# Antibody Fv substitutions against late endosomal/lysosomal adaptor and MAPK and MTOR activator 4 from Strongyloidea

Target (residues unprefixed): MALDANFPFRWQIPDLCGYMVLSDGAILKSGGELSNRENIMPIIEKIMNMANLDVLPNTKFYQITVSYPEHFYAISQSGKYTYIVKRKVHA

Starting Fv (heavy chain H:, light chain L:, each numbered sequentially): VH: EVQLVQSGPEVKKPGASIKVSCRASGYTSDNAVYTWVRQAPGQGLEWMGWIAPQSGNTNSAQKFQGRVTMTTDTSTSTAYMEVRSLRSDDTAVYYCARIEVDFLEETDTFYWGQGTLVTVSS VL: DIVMTQSPLSLPVTLGQPASISCRSSRGLLDSNGIRGLNWFQQRPGQSPRRLIHNASNRDSGVPDRFSGSGSRTDFTLKISRVEAEDVGVYYCMQSYDTSPTFGQGTKVEIK

Predicted complex (target, then binder):
């Protein structure tokens, strides 16, 4: 699979597949397999909303991991930014 | 400020194993990888391998496959590198480095440990 | 493995004068993303390595502007425009074109 021209971190994090940084419903930065993938933003928002249910008061998540057989997504927030990072699962 | 502190120097006999630790502190990013580099006395730098603490994924240079194991302990923020079946030509300073990526700024930063001298002699 | 070849291996320099170090790779280092996977590291005596240059010509934060990098597909150069006493040490090029980085042999810079 050919990598996107805006994927600068391939060797720094060798299992990195892609990344996306969101703020206020907009993509600020993206790279690799997640480059400009606006179609996943509503899905990320739904996942975040489900993780923020107030059934568990005083609970704040640090990271949401969505795992598949060969890759996973890590979703985290810092300030007003949401980070989505896709990484390979090493066999 | 990110700081990496490695375990102290060691003297080993051929055939033994060595496990070098690298404790990280002062970081706030989980988007990081540890890499290990060694340097024999008077010689150049040699890349050994990497480990990603979030995934547990690791890889090592082909020269070291089969005798190098890299692990992390996220509860103590410590990376480990073990070399088995030591030989005299494994005498070197072993460095760890933590490579952090900032996806918003699209930059990376290297933080280096102070190095660990491992001497293999009979 | 990608072989990185540096020249010279020893470089005596005069304070205040320019210095130049060459590095050649066994294959081209420009990837499909436009990234040239060539880095320059400095190791001062008794210290850990420090990256000076990434992507062949981009200075890392905090690196003085007297250091500059340039290069083509396989031939790369690190230049120090005016050598200072603190520049003594060994300089390494490193390819990061793939996920198995390799270093050049190193160039020892010392004041003559």
């Amino acid at each position: 699979m050919a990598l996107d021209a805006n994927f600068p971190f391939r060797w720094q994090i060798p299992d990195l597949c892609g990344y996306m940084v969101l703020s206020d419903g907009a993509i600020l930065k993206s790279g690799g397999e997640l480059s400009n993938r606006e179609n996943i933003m509503p899905i990320i928002e739904k996942i975040m909303n489900m993780a923020n249910l107030d059934v568990l008061p005083n609970t704040k998540f640090y990271q949401i991991t969505v795992s598949y057989p060969e890759h996973f997504y890590a979703i985290s927030q810092s300030g007003k930014y949401t980070y989505i990072v896709k990484r390979k699962v090493h066999a | 400020e990110v700081q990496l502190v490695q375990s102290g120097p060691e003297v080993k006999k051929p055939g033994a194993s060595i496990k070098v630790s690298c404790r990280a502190s002062g970081y706030t990013s989980d988007n990081a990888v540890y890499t290990w580099v060694r340097q024999a006395p008077g010689q150049g730098l040699e890349w050994m391998g990497w480990i990603a603490p979030q995934s547990g994924n690791t890889n090592s240079a082909q020269k070291f496959q089969g005798r190098v194991t890299m692990t992390t302990d996220t509860s103590t923020s410590t990376a480990y590198m073990e070399v088995r079946s030591l030989r005299s030509d494994d005498t070197a300073v072993y460095y760890c480095a933590r490579i952090e990526v900032d996806f918003l700024e699209e930059t990376d930063t290297f933080y280096w440990g102070q190095g660990t001298l491992v001497t293999v002699s009979s | 493995d990608i072989v990185m070849t540096q020249s010279p291996l020893s470089l005596p320099v005069t304070l205040g004068q320019p210095a130049s170090i060459s590095c050649r790779s066994s294959r081209g280092l420009l990837d499909s993303n436009g990234i040239r996977g060539l880095n320059w590291f400095q190791q001062r005596p008794g210290q850990s390595p420090r990256r000076l240059i990434h992507n062949a010509s981009n200075r890392d934060s905090g690196v003085p502007d007297r250091f500059s990098g340039s290069g083509s597909r396989t031939d790369f150069t690190l230049k120090i425009s005016r050598v200072e006493a603190e520049d003594v040490g060994v300089y390494y090029c490193m390819q990061s074109y793939d996920t198995s980085p390799t270093f050049g042999q190193g160039t020892k810079v010392e004041i003559k």

All structures and changes in binding described here were predicted by computation, and none was checked by measurement.

## CDR-H3 and the neighbouring loops

Round 1 introduced H:I99T + H:V101R + H:D108Q + L:T99D into the starting design, the initial reference. H:I99 and H:D108 had met Q12, the latter through a hydrogen bond, while H:V101 lay against F9 and I13, and L:T99 against P14. Predicted binding was greatly reduced, and the complex could not be modelled reliably. A long, charged arginine probably suited the nonpolar F9/I13 surface poorly, although any of the substitutions could have contributed.

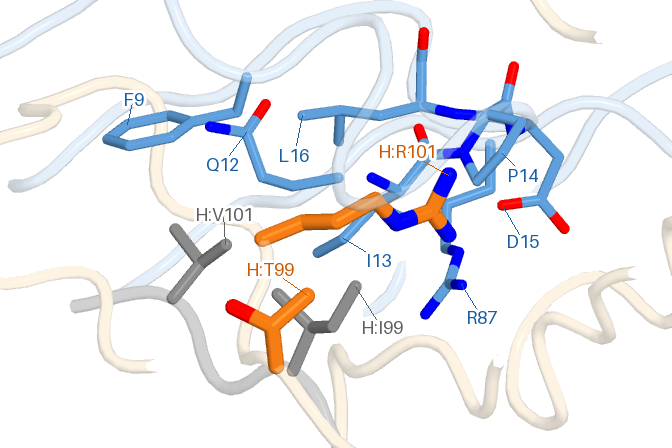
H:V101R and H:I99T laid onto the earlier pose near target F9, Q12 and I13, with old side chains gray, new ones orange and target residues blue. Only one of the repeated predictions is pictured each time, with dashes for its possible hydrogen bonds; only those that persist from model to model count as bonds in the text.

In round 2, H:L104K + L:N33G replaced a leucine resting on V21, L28 and Y81 and an asparagine hydrogen-bonded to the backbone of D4 and A5. The modelled interface deteriorated. The lysine reached Y81 and Y83 but left V21 and L28, and the glycine only grazed A5. Both nonpolar contact and hydrogen bonding were lost, and either may have mattered.

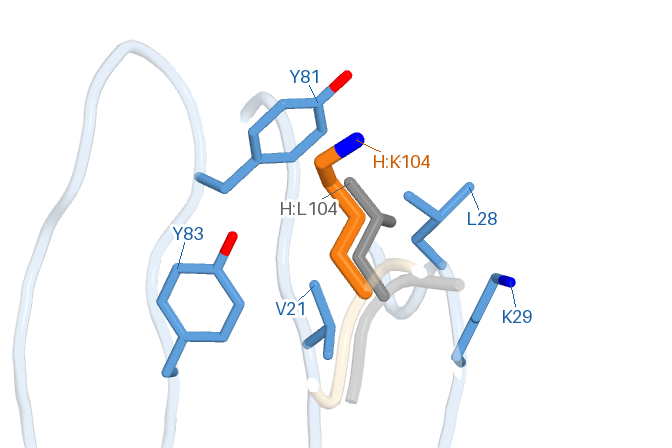
H:L104K beside target V21, L28, Y81 and Y83.

Round 3 combined H:F103V + H:L104Y + L:N39V + L:S96Y. H:F103 had occupied a patch formed by F9, L16, Y19, Y83 and V85, next to the H:L104 site. L:S96 had hydrogen-bonded to W11, which L:N39 brushed. Predicted binding was sharply reduced, leaving no dependable pose. Valine may have been too short for the patch, or the tyrosines too bulky for their sites.

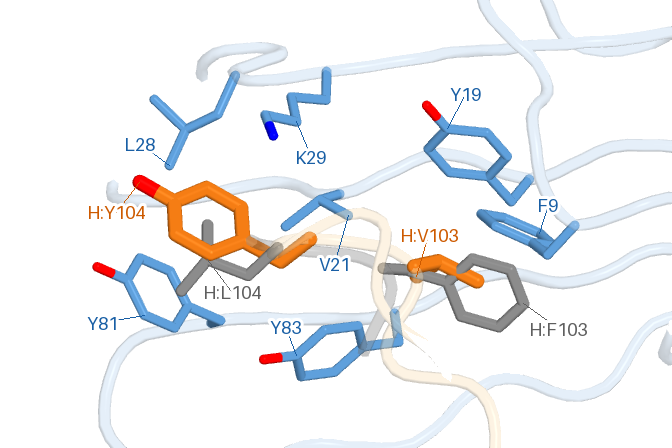
H:F103V and H:L104Y with target F9, Y19, V21, L28, Y81 and Y83.

H:D30R + H:L104W followed in round 4, changing an aspartate at the fringe of Q63 and R87 and the leucine over V21, L28 and Y81. The modelled interface deteriorated severely, and the binder's placement became uncertain. Repulsion between the new arginine and R87 and crowding by tryptophan were both plausible causes.

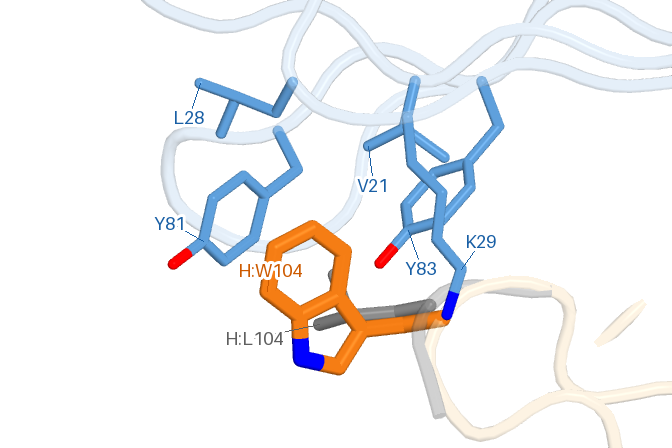
H:L104W near target V21, L28 and Y81.

## Around target W11 and P14

Round 5 tested H:D30F + H:V33F in CDR-H1, where the aspartate had skirted Q63 and R87 and the valine had contacted I13. Predicted binding was essentially unchanged, and the reference was kept. H:F30 stayed peripheral, whereas H:F33 spread across W11, I13 and P14, and H:F103 also reached I13. However, L:S96 lost its hydrogen bond to W11 and L:T99 left P14, so gains and losses may have cancelled.

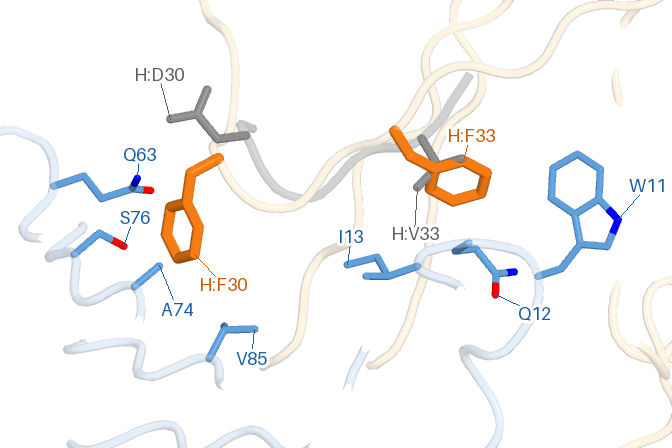
H:V33F and H:D30F with target W11, I13 and Q63.

Round 6 comprised H:V33T + H:F103V + H:L104M + L:P101I. The original residues had contacted, respectively, I13, the patch around Y19, the V21/L28/Y81 surface and W11. A large reduction in binding was predicted, without a trustworthy model of the complex. Valine at H:103, shared with round 3, was a suspect, but again it had not been tested alone.

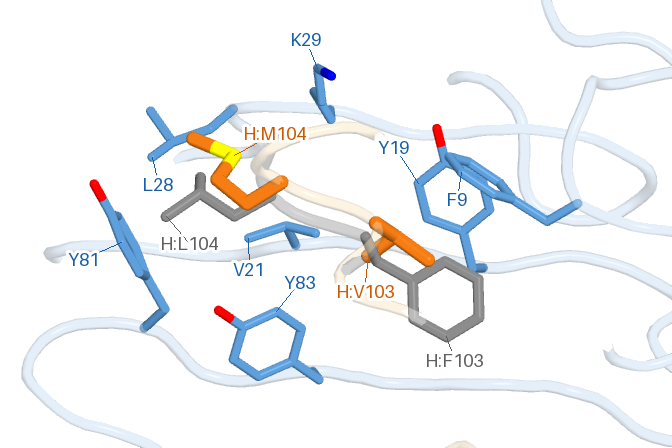
H:F103V and H:L104M among target F9, Y19, V21, L28 and Y81.

In round 7, H:F103L + L:T99Q + L:P101R altered the phenylalanine in the Y19 patch and the CDR-L3 residues lying against P14 and W11. Predicted binding was improved, and this variant became the reference. H:L103 kept F9, Y19 and Y83 while giving up L16 and V85, L:Q99 retained P14, and L:R101 hydrogen-bonded to the W11 backbone. L:D31 also gained contact with W11, although H:F110 lost it and H:D108 no longer hydrogen-bonded to Q12. Leucine apparently covered enough of the patch, and arginine offered a donor that proline lacks, but their contributions were not separated.

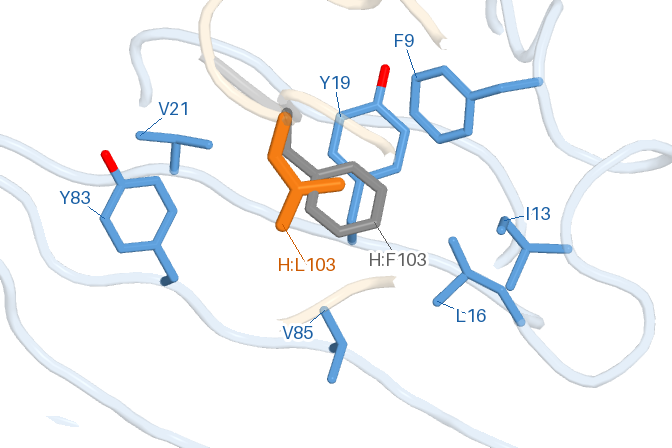
H:F103L with target F9, L16, Y19, Y83 and V85.

## The CDR-H3 tip and CDR-H2

Round 8 added H:L104F + L:N33F at residues that, in the new reference, contacted Y81 and D4, respectively. The modelled interface deteriorated. H:F104 lay against Y81 and K29 and formed a backbone hydrogen bond to K29, while L:F33 met F7 and R10. Elsewhere, H:D108 left F9 and L:N39 lost a hydrogen bond to Q12. The larger rings may have gained their contacts at the expense of the surrounding fit.

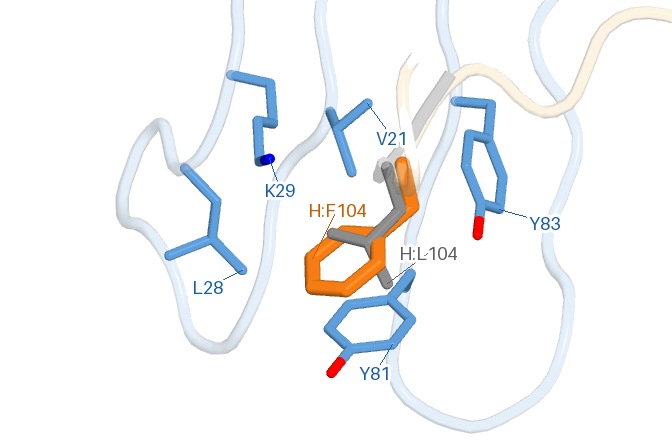
H:L104F next to target K29 and Y81.

H:Q54K + H:L103F, in round 9, replaced a glutamine hydrogen-bonded to R87 and the leucine against F9, Y19 and Y83. Predicted binding was reduced. Phenylalanine recovered L16 and V85, but the lysine lost R87 and only skimmed Q63 and F72, and L:N55 lost a hydrogen bond to the P8 backbone. A positive charge was probably unwelcome beside R87, and the wider reach of phenylalanine was not enough to give a net gain.

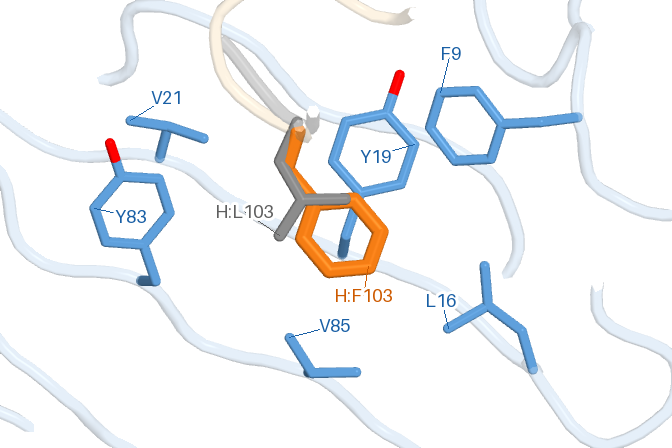
H:L103F with target F9, L16, Y19, Y83 and V85.

Round 10 paired H:V101N + H:L103V. Both original side chains had touched F9, with H:V101 also reaching I13 and H:L103 reaching Y19 and Y83. Predicted binding was strongly reduced, and no reliable arrangement emerged. Making one side chain polar and shortening the other probably weakened the nonpolar contact around F9. Every variant with valine at H:103 had now behaved this way.

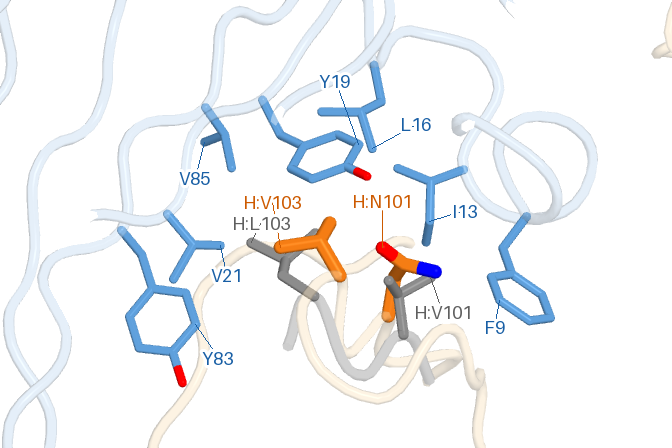
H:L103V and H:V101N near target F9, I13, Y19 and Y83.

Round 11 introduced H:D30T + H:N57L. The aspartate had no persistent target contact, whereas the asparagine had hydrogen-bonded to D15 and the K88 backbone and lain against H90. The modelled interface improved, and the pair entered the reference. H:L57 nestled among D15, K88, H90 and A91, while H:T30 only brushed Y62 and R87. H:A52 and H:S55 gained contact with D15, and H:N31 replaced H:Q54 as a hydrogen-bond partner of R87. Close nonpolar contact may have outweighed hydrogen bonds that water could also supply, although a contribution from H:T30 was not excluded.

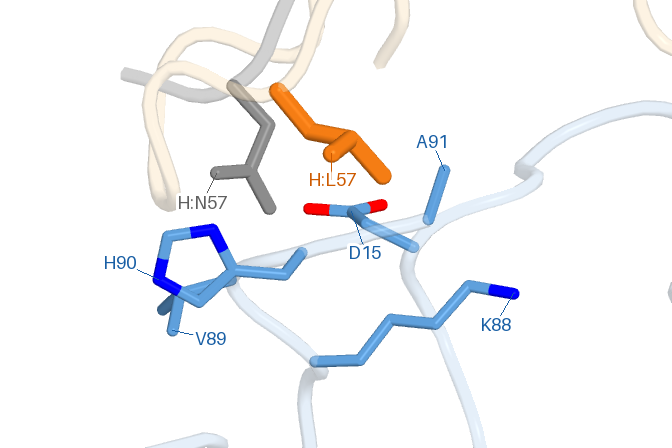
H:N57L with target D15, K88, H90 and A91.

In round 12, H:L57N + H:L103F + L:R101P restored the starting residues at these positions. The leucines had contacted the D15/H90 region and the Y19 patch, and the arginine had bonded to the W11 backbone. Predicted binding was reduced. The pose shifted, with H:N57 recovering its hydrogen bonds and H:F103 its broader footprint, but L:P101 scarcely reached W11 and H:N31 lost its bond to R87. The result supported the displaced residues as a group and suggested that a longer list of contacts need not mean a better fit.

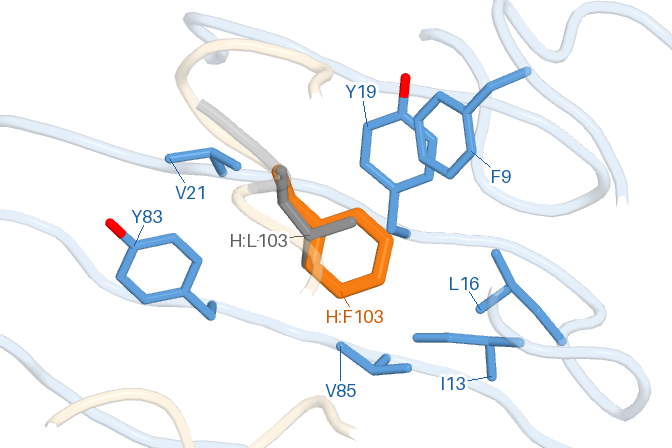
H:L103F in the patch of target F9, L16, Y19, Y83 and V85.

## The light-chain loops and the flanks of CDR-H3

Round 13 examined L:Y97K + L:Q99L in CDR-L3. The tyrosine had rested against W11, and the glutamine now lay at the edge of K88 and A91. The modelled interface deteriorated. L:L99 reached P14 and L:S96 gained a hydrogen bond to Q12, but L:K97 found no steady partner. L:D31 also left W11, and H:L103 left F9. Poorer coverage of these aromatic target residues was a likely cause.

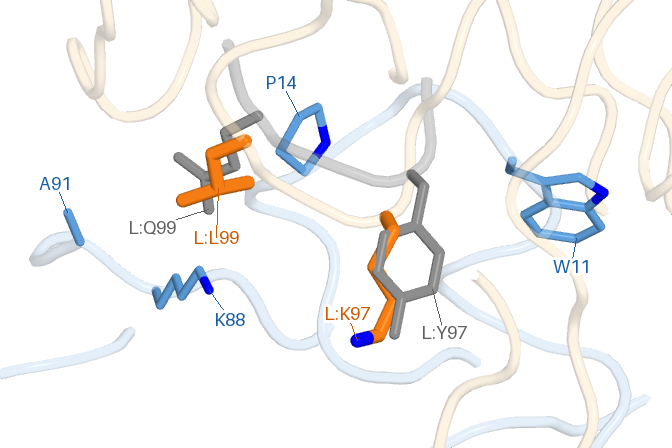
L:Q99L and L:Y97K with target W11, P14, K88 and A91.

Round 14 combined H:L103R + H:L104T + L:R101H, replacing the leucine against F9, Y19 and Y83, the leucine against Y81, and the arginine bonded to the W11 backbone. Predicted binding was greatly reduced, and the complex had no well-defined pose. Charged and polar side chains at the CDR-H3 tip probably matched its largely nonpolar site poorly, though the histidine's role remained unknown.

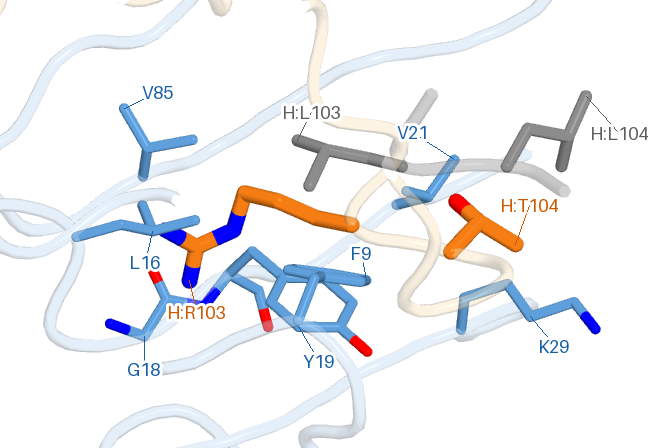
H:L103R and H:L104T laid onto the earlier pose near target F9, L16, Y19 and V21.

H:V101A + H:D108M + L:I35Y + L:Y97F made up round 15. H:V101 had contacted F9 and I13, H:D108 had only grazed F9 and Q12, and both light-chain residues had lain against W11. Predicted binding was improved, and all four substitutions were carried forward. H:A101 kept the valine's partners, and H:M108 settled against F9 and Q12. L:Y35 lay along F7, P8 and R10 and hydrogen-bonded to the backbone of A5 and F7, while L:F97 retained only slight contact with W11. H:E106 gained P8, and L:S96 bonded to Q12. Fuller engagement of the target's N-terminal loop by methionine and tyrosine was a plausible explanation, although neither was tested separately.

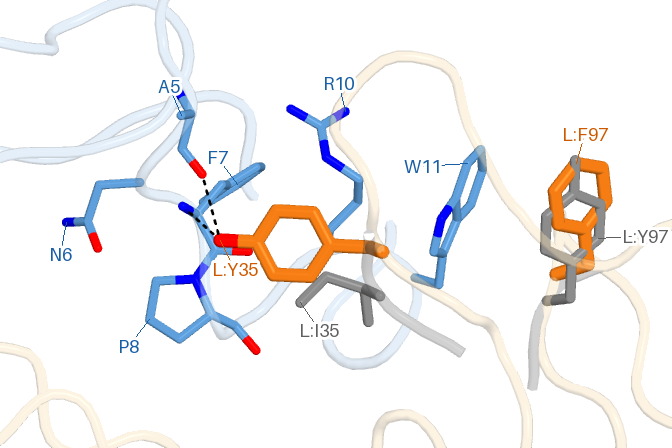
L:I35Y and L:Y97F with target A5, F7, P8, R10 and W11.

Round 16 tried L:D98G + L:R101S, removing an aspartate marginally in touch with W11 and the arginine bonded to its backbone. Predicted binding remained about the same, so the reference stood. Neither new residue held a lasting contact, but L:S96 bonded to the W11 backbone and L:N55 to Q12 and the R10 backbone. The arginine thus appeared dispensable in this background, perhaps because other polar groups compensated.

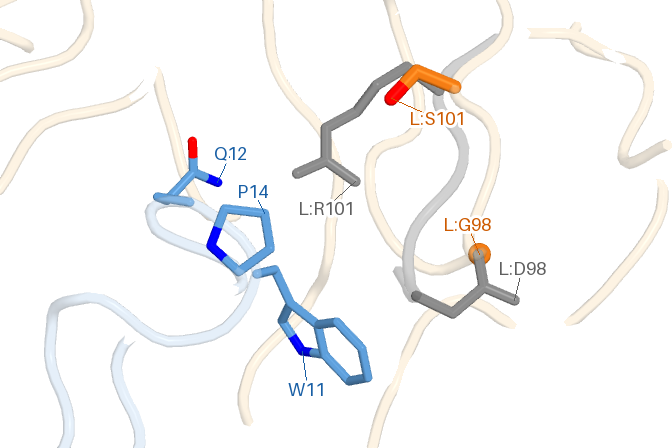
L:R101S and L:D98G near target W11, Q12 and P14.

Round 17 applied H:E106H + L:N33V + L:N39Q. The glutamate had hydrogen-bonded to N6 and Y19 and contacted P8 and K29, while L:N33 lay against R10 and L:N39 bonded to Q12. The modelled interface deteriorated. Histidine kept P8 and the Y19 bond but lost K29 and the bond to N6. L:V33 and L:Q39 made only glancing contacts, and L:S96 also lost its bond to Q12. Weakened hydrogen bonding around Q12 and the removal of a negative charge near K29 could each have contributed.

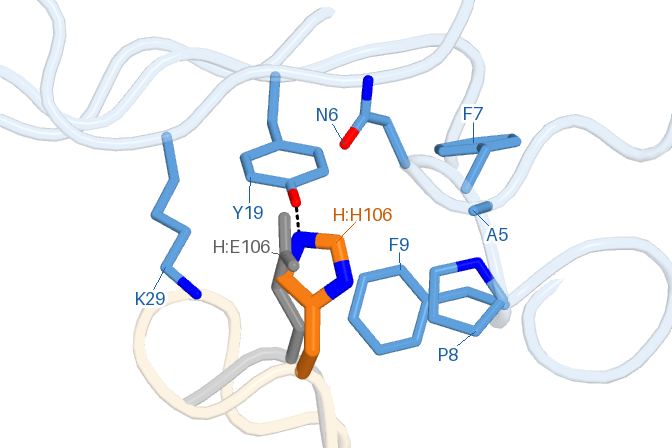
H:E106H with target N6, P8, Y19 and K29.

## The resulting interface and what the predictions favor

The best design was that of round 15, with a confidently modelled interface and predicted binding greatly improved over the start. It carried H:D30T + H:N57L + H:V101A + H:F103L + H:D108M + L:I35Y + L:Y97F + L:T99Q + L:P101R.

Final Fv: VH: EVQLVQSGPEVKKPGASIKVSCRASGYTSTNAVYTWVRQAPGQGLEWMGWIAPQSGLTNSAQKFQGRVTMTTDTSTSTAYMEVRSLRSDDTAVYYCARIEADLLEETMTFYWGQGTLVTVSS VL: DIVMTQSPLSLPVTLGQPASISCRSSRGLLDSNGYRGLNWFQQRPGQSPRRLIHNASNRDSGVPDRFSGSGSRTDFTLKISRVEAEDVGVYYCMQSFDQSRTFGQGTKVEIK

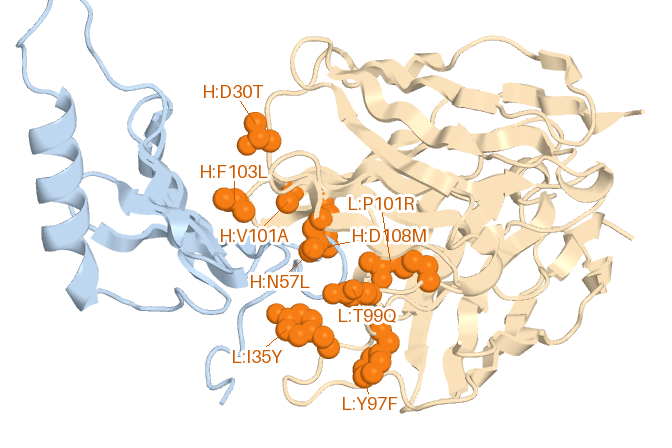
The whole final complex, with the target pale blue, the binder pale orange and side chains that differ from the start as orange spheres.

The predictions favored nonpolar CDR-H3 side chains around F9, I13, Y19, Y81 and Y83: a small one at H:101, leucine at H:103 and H:104, and methionine at H:108. In CDR-H2, they favored leucine at H:57 against D15, K88 and H90, with H:S55 hydrogen-bonded to D15 and H:W50 against P14. The target's N-terminal loop was best matched by tyrosine at L:35, glutamate at H:106, L:D31 in a salt bridge with R10, and polar partners for Q12 at L:39, L:51 and L:96. H:30, L:98 and L:101 tolerated some variation.

The predictions argued against charged or polar residues at H:101 and H:103, valine at H:103, every tested replacement of H:L104, added positive charge near R87, and lysine in place of the aromatic ring at L:97. Because substitutions were always made in combination, each of these preferences remained an inference.